# Design review: a nanobody against a GYD domain-containing protein

The target is a GYD domain-containing protein from a Verrucomicrobiota bacterium.

Target sequence: MPTFIMLTKIAPSFTRELLTVEELGREIGVRVRAHCPSVKWTAHYAILGPYDFMDIFEAKDQAEASEVALITSTVGGATTETWGGLPYEKFVEVAKDAAKP

Starting nanobody, numbered sequentially: QVQLVESGGGLVQAGGSLRLSCAASGSISSNFLRGWYRQAPGKQRELVAVISDTGDSAYADSVEGRSTISSDNAKNTVYLQLSSLKPEDTAVYYCNAQPALGFFGFDNNDYWGQGTQVTVSS

Predicted starting complex, target first:
């Protein structure tokens, strides 16, 4: 399944209190499991910089990944940026093929 | 360490009802979701219902309107009420506890029961 990297910025109106973050995570988790059944969540980090969280997940396709992002932004009062990801070992395979005459 | 024990499965006629119970041994973090999954013969395991520590719940489309998930936190037990049962609801039902998001939810901290058989006769 394709890999996606989602960066999340919590809205300024929300404090970064632990309770608020944990409540949002529970609600997002409930909805993702019900609506996005193929999703496999592989990483969840609080990060330093312009975004507050980074998540890595596998999804069936771009439509399912888009639904994850919409749930996150709707529930979290948040903005998201989602990237397609290619695992490094698969990237090496593609790069070797592209180097063939 | 948490152990989950299901009960309440069995044989029931179509149109009937069952209540499944999932008791947990030990403390489960409030960041965990409790859920019910099922696996019919020859099919992949699928979500039935999920509930958070604060009562947020969601249901698979196939059982929405015919099922209710609830919790009794004092007894550390989660329930699944199934009604208007159909033969296609025949499956092994598993209860589960897993972290709500990412890092805690993938490999190391998922808890599963052994499963309870539900058989719906036509």

All structures and binding outcomes here are computed predictions, not experimental measurements.

## CDR2 and its neighbours at target Val30

Step 1 changes aspartate 56 to alanine, serine 57 to threonine and phenylalanine 106 to tyrosine. Asp56 and Ser57 graze target Val30, while Phe106 has no stable contact. The variant should bind more tightly than the starting design, and becomes the reference, the best design so far, on which further edits are made. Ala56 rests against target Glu27 and Val30; the other two gain nothing. Removing a negative charge beside Glu27 may help, though that edit is not isolated.

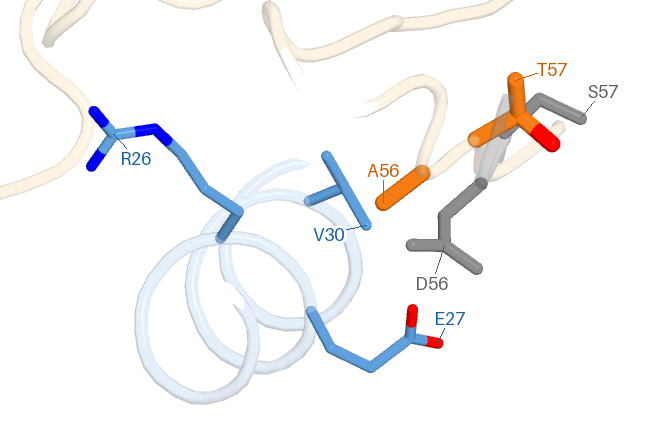
Aspartate 56 to alanine and serine 57 to threonine near target Arg26, Glu27 and Val30, with old side chains gray, new ones orange and target residues blue. Each close-up shows one of several predicted models, with close polar atoms joined by dashes; some don't hold up in repeat predictions, and the text doesn't count them.

Step 2 changes alanine 58, which sits against target Val30, to threonine. The edit is predicted to weaken binding greatly. No reliable pose emerges, so contacts offer no explanation, but a branched side chain may not fit here.

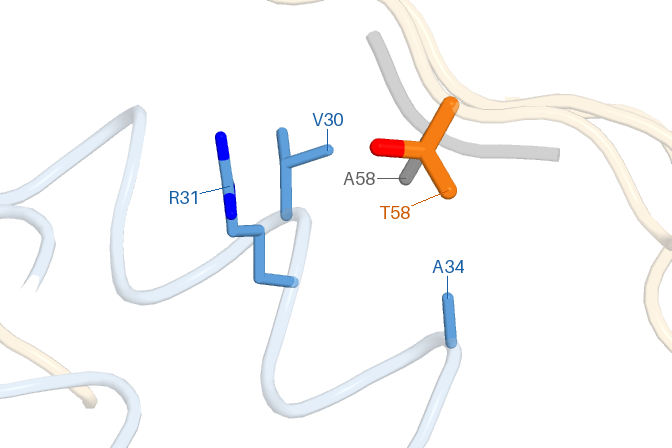
Alanine 58 to threonine near target Val30, Arg31 and Ala34.

Step 3 changes leucine 33 to lysine, valine 50 to phenylalanine and glutamine 98 to tyrosine. Leu33 and Val50 touch target Val30; Leu33 also meets target Arg33, to which Gln98 hydrogen-bonds. Predicted affinity turns out far lower. The variant has no dependable pose; repulsion between lysine and arginine, or crowding by the rings, could be responsible.

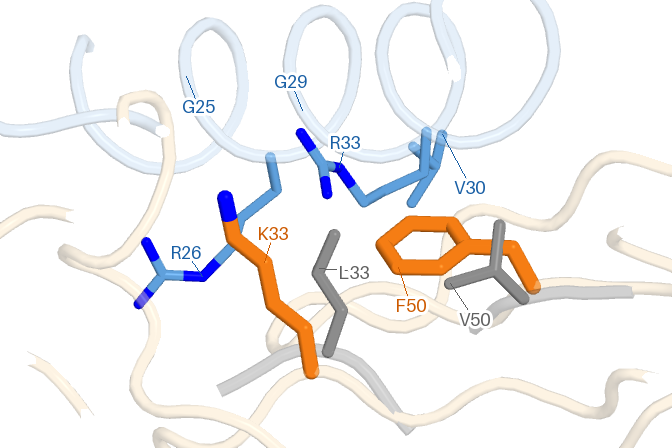
Leucine 33 to lysine and valine 50 to phenylalanine, laid onto the earlier pose near target Val30 and Arg33.

## CDR3 between target Ile10, Arg33 and Trp41

Step 4 changes alanine 100 to methionine, leucine 101 to arginine and phenylalanine 104 to valine. The old residues touch target Arg26, Trp41 and Ala43 respectively. This variant should bind more tightly, and becomes the reference. The pose shifts: Met100 stays on Arg26, Arg101 skims target His44, and Val104 meets target Ile28, Trp41 and Asp55. Binder Phe103 gains target Ile10 and Val21, and binder Tyr37 hydrogen-bonds to target Arg33. Together the edits probably seat the loop better on nonpolar surface.

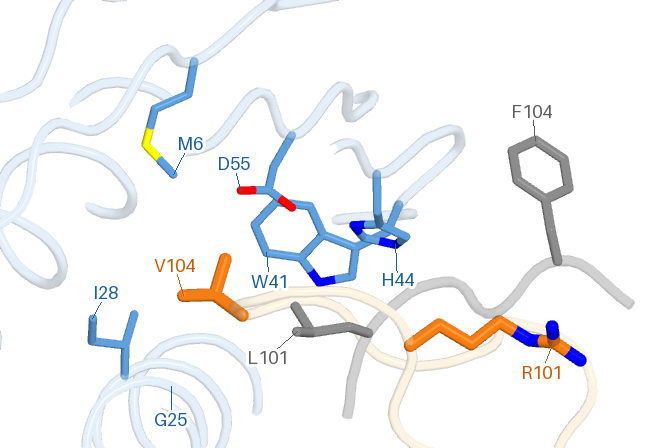
Phenylalanine 104 to valine and leucine 101 to arginine near target Ile28, Trp41, His44 and Asp55, with the old binder laid onto the new pose.

Step 5 changes threonine 54 to asparagine, alanine 58 to glycine and glycine 105 to valine. Thr54 lies against target Glu23 and Arg26, Ala58 against Val30, and Gly105 brushes Trp41 and His44. The computation predicts weaker binding. Asn54 keeps only Arg26, Gly58 and Val105 make marginal contact, and the binder loses its Tyr37 hydrogen bond and Phe103's contact with target Ile10. These losses apparently outweigh new packing elsewhere.

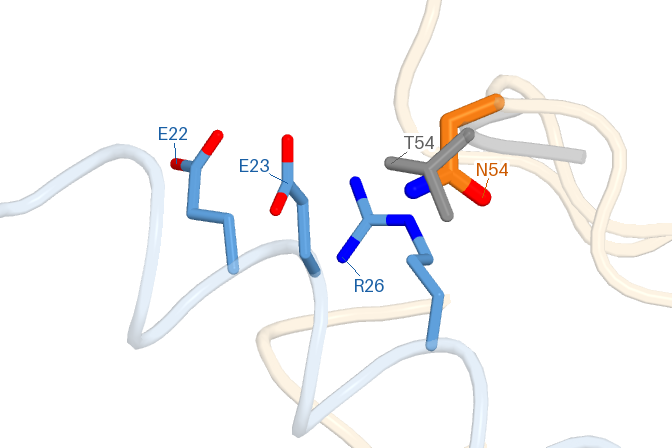
Threonine 54 to asparagine near target Glu22, Glu23 and Arg26.

Step 6 changes phenylalanine 103 to proline, glycine 105 to tyrosine and tyrosine 106 to asparagine. Phe103 covers a hydrophobic patch of target Ile10, Val21, Leu24, Gly25, Ile28 and Phe53. Gly105 makes little contact, and Tyr106 leans on target Val32, Arg33 and Trp41. Modelled affinity comes out lower. Tyr105 hydrogen-bonds to the target Arg33 backbone, but Pro103 reaches only Gly25 and His44, and Asn106 disengages. Uncovering the patch is a likely cost.

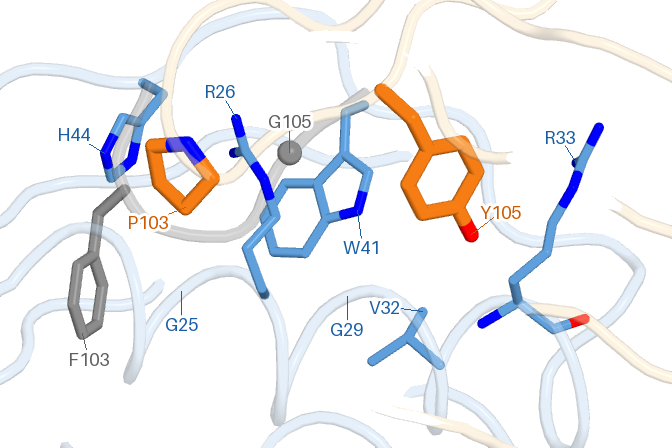
Phenylalanine 103 to proline and glycine 105 to tyrosine near target Gly25, Arg33, Trp41 and His44.

Step 7 changes glutamine 98, hydrogen-bonded to target Arg33, to valine. The valine variant should bind more tightly, and is carried forward as the reference. Val98 packs against Arg33, while binder Leu33 loosens its contacts. With other polar partners available, the arginine may benefit more from a nonpolar neighbour than from this hydrogen bond.

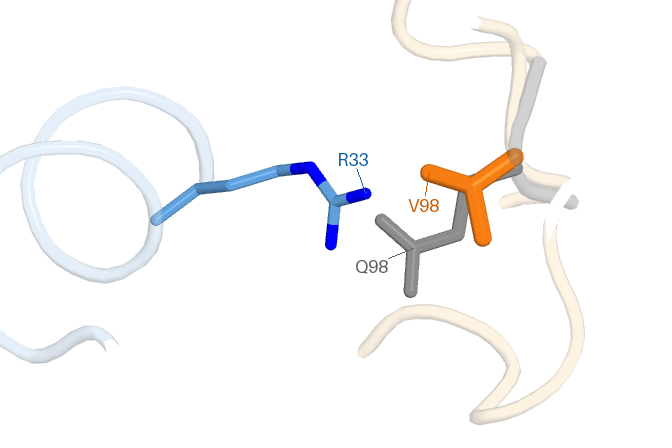
Glutamine 98 to valine beside target Arg33.

## The loops along the target helix

Step 8 changes leucine 33 to valine, isoleucine 51 to methionine and arginine 101 to serine. All three touch the target only lightly, the first two around Val30 and the third at His44. The edits are predicted to weaken binding. The new contacts are similarly faint and do not explain why.

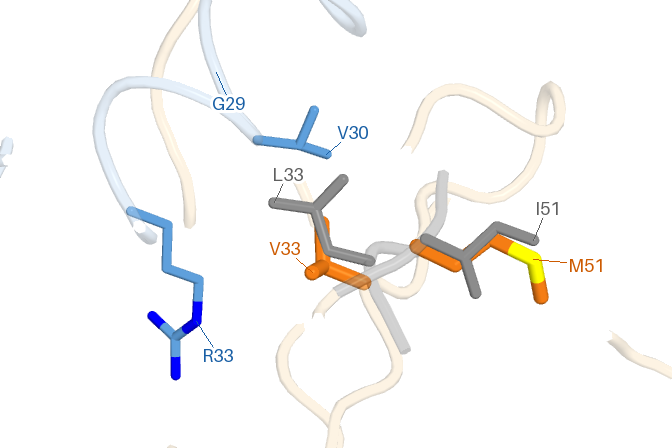
Leucine 33 to valine and isoleucine 51 to methionine near target Gly29, Val30 and Arg33.

Step 9 changes leucine 33 to methionine, glycine 105 to isoleucine and tyrosine 106 to valine. Of these, only Tyr106 packs firmly, against target Arg33 and Trp41. Computed affinity turns out lower. Met33 and Ile105 both reach Arg33, but Val106 loses contact, binder Asn96 and Val98 release that arginine, and Phe103 leaves target Ile10. The new packing may displace more useful interactions.

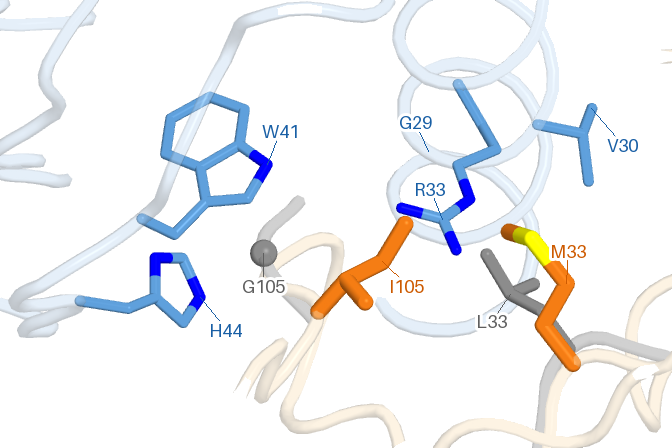
Leucine 33 to methionine and glycine 105 to isoleucine near target Val30, Arg33 and Trp41.

Step 10 changes asparagine 31 to tryptophan, leucine 33 to glutamate and threonine 54 to glutamate. Asn31 hydrogen-bonds to target Arg26, Leu33 skims the helix, and Thr54 touches target Glu23 and Arg26. The variant should bind far less tightly than the reference. Glu33 forms a salt bridge with target Arg33, but Trp31 finds no partner and Glu54 sits near target Glu22 and Glu23. Repulsion and the lost hydrogen bond plausibly dominate.

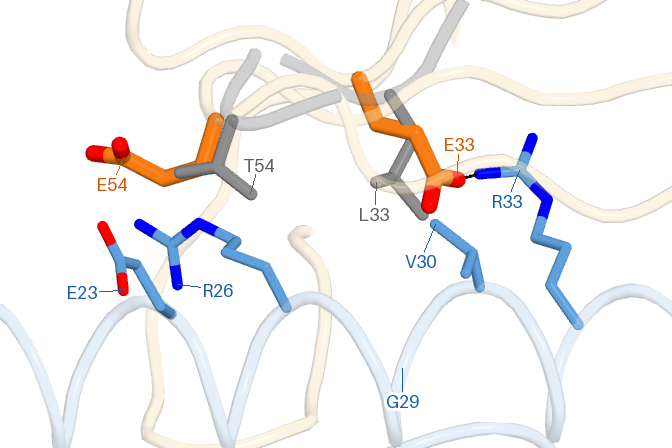
Threonine 54 to glutamate and leucine 33 to glutamate near target Glu23, Arg26 and Arg33.

Step 11 changes threonine 54, resting on target Glu23 and Arg26, to serine. The edit is predicted to leave binding about unchanged, so the reference keeps threonine. Ser54 only grazes Arg26, while binder Asp53 now packs against it. The threonine methyl appears dispensable.

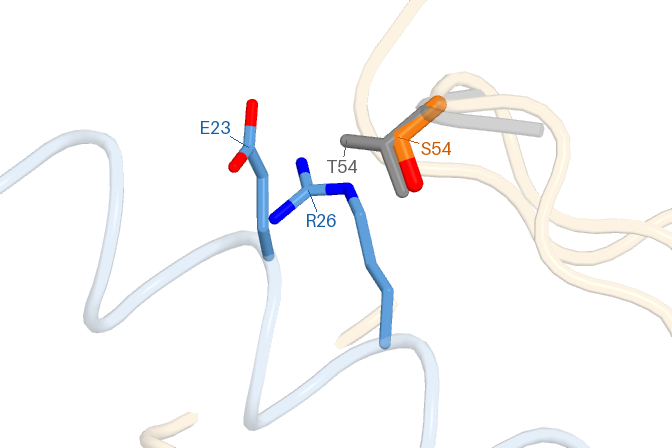
Threonine 54 to serine near target Glu23 and Arg26.

## CDR3 around target Trp41

Step 12 changes arginine 101 to threonine, phenylalanine 103 to tyrosine and glycine 105 to arginine. Phe103 covers the hydrophobic patch, and the other two brush target His44. Predicted affinity ends up lower. Thr101 has no lasting contact, Arg105 lies on target Trp41 and His44, and Tyr103 gains His44 but loses Ile10 and Leu24. A hydroxyl may suit this nonpolar patch poorly.

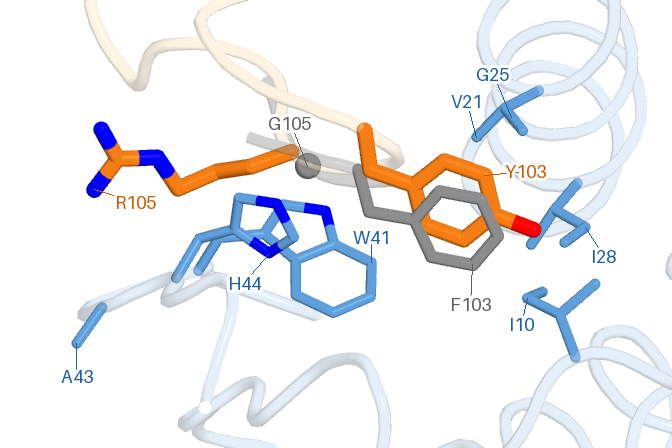
Phenylalanine 103 to tyrosine and glycine 105 to arginine near target Ile10, Val21, Trp41 and His44.

Step 13 changes asparagine 31 to leucine, tyrosine 106 to phenylalanine and asparagine 108 to glycine. Asn31 hydrogen-bonds to target Arg26, Tyr106 rests on target Arg33 and Trp41, and Asn108 touches target Lys40 and hydrogen-bonds to the Trp41 backbone. This variant should bind much less tightly. Leu31 and Gly108 disengage, and Phe106 makes only glancing contact. Losing polar anchors in separate loops probably contributes.

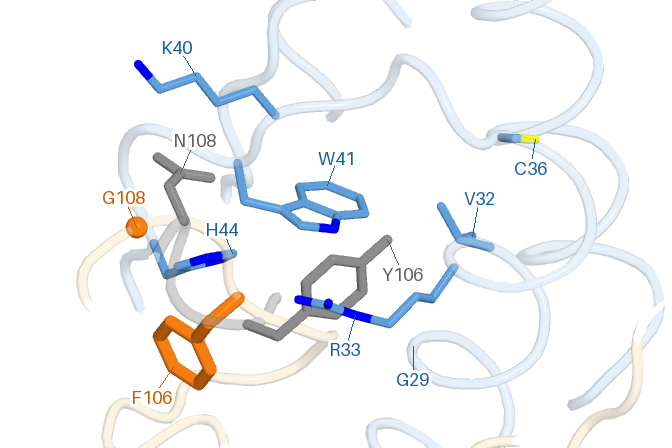
Tyrosine 106 to phenylalanine and asparagine 108 to glycine near target Arg33, Lys40 and Trp41.

## Around target Arg26 and Arg33

Step 14 changes aspartate 53 to tryptophan, methionine 100 to leucine and tyrosine 106 to glutamate. Asp53 forms a salt bridge with target Arg26, which Met100 also touches; Tyr106 spans target Arg33 and Trp41. The edits are predicted to weaken binding sharply. Leu100 keeps its contact, but Trp53 and Glu106 hardly engage, and binder Asn31 and Asn96 lose their hydrogen bonds. Depriving both arginines of polar partners is a likely cause.

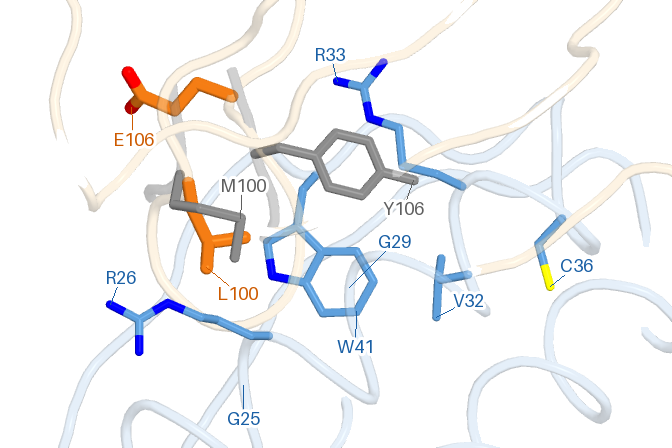
Tyrosine 106 to glutamate and methionine 100 to leucine near target Arg26, Arg33 and Trp41.

Step 15 changes valine 50, which contacts target Val30, to isoleucine. Modelled affinity turns out about the same, and valine stays. Ile50 also reaches target Arg33 and Ala34, while binder Ala58 loses target Arg31, so gains and losses may cancel.

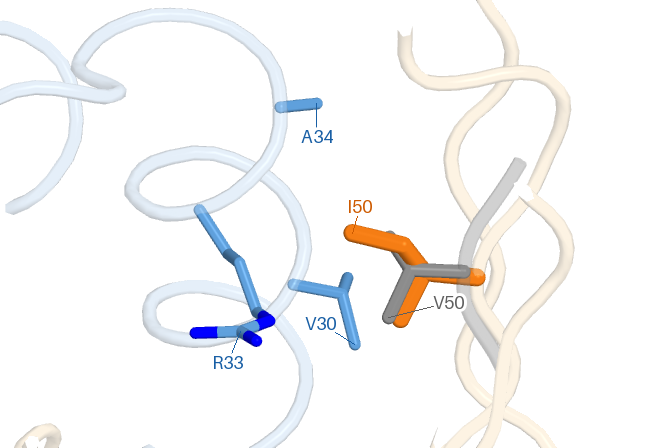
Valine 50 to isoleucine near target Val30, Arg33 and Ala34.

Step 16 changes aspartate 53 to threonine, asparagine 96 to leucine and phenylalanine 103 to isoleucine. Asp53 pairs with target Arg26, Asn96 hydrogen-bonds to target Arg33, and Phe103 covers the hydrophobic patch. The variant should bind far less tightly. Both polar interactions vanish, and Ile103 retains only Val21 and Phe53 of the patch. Its new backbone hydrogen bond to Arg26 seems too little compensation.

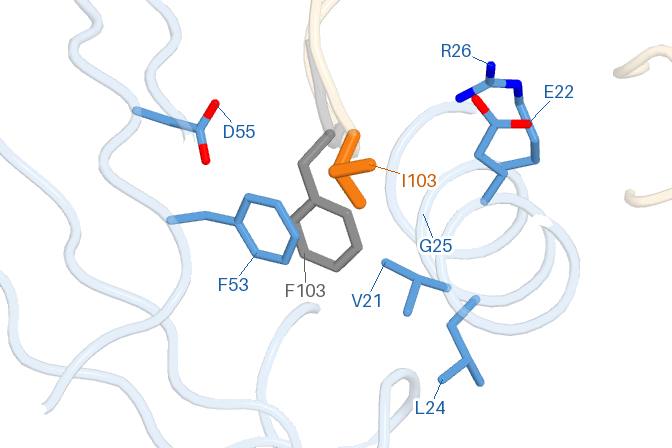
Phenylalanine 103 to isoleucine near target Val21, Leu24, Arg26 and Phe53.

## The whole interface

The best design is the reference from step 7, predicted to bind far more tightly than the start, with a confidently modelled interface. It carries Ala56, Thr57 and Tyr106 from step 1, Met100, Arg101 and Val104 from step 4, and Val98.

Final sequence: QVQLVESGGGLVQAGGSLRLSCAASGSISSNFLRGWYRQAPGKQRELVAVISDTGATAYADSVEGRSTISSDNAKNTVYLQLSSLKPEDTAVYYCNAVPMRGFVGYDNNDYWGQGTQVTVSS

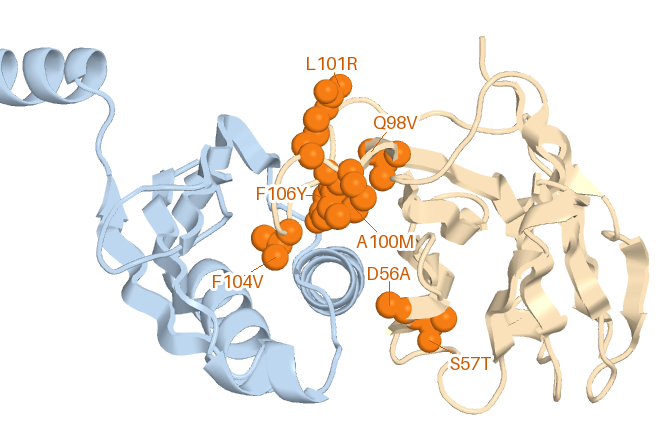
The final complex, with the target pale blue, the binder pale orange and side chains that differ from the start as orange spheres.

The predictions favor a hydrophobic CDR3 tip: Phe103 on the target patch around Ile10 and Val21, Val104 against target Ile28 and Trp41, and Tyr106 across target Arg33 and Trp41, with Asn108 hydrogen-bonding alongside. They also favor surrounding two target arginines. Arg26 takes polar contacts from binder Asn31 and Asp53 and packing from Met100. Arg33 takes polar contacts from binder Tyr37, Asn96 and Asp110 and packing from Val98. Facing target Val30, they favor compact nonpolar residues: alanine at binder positions 56 and 58, and valine or isoleucine at 50.

The predictions argue against threonine at binder position 58, acidic residues at 54 or 56 beside the target's glutamates, and trading the polar anchors for hydrophobic side chains. Only positions 50, 54, 58 and 98 are tested singly, so most of these preferences are inferred from combined edits and modelled contacts.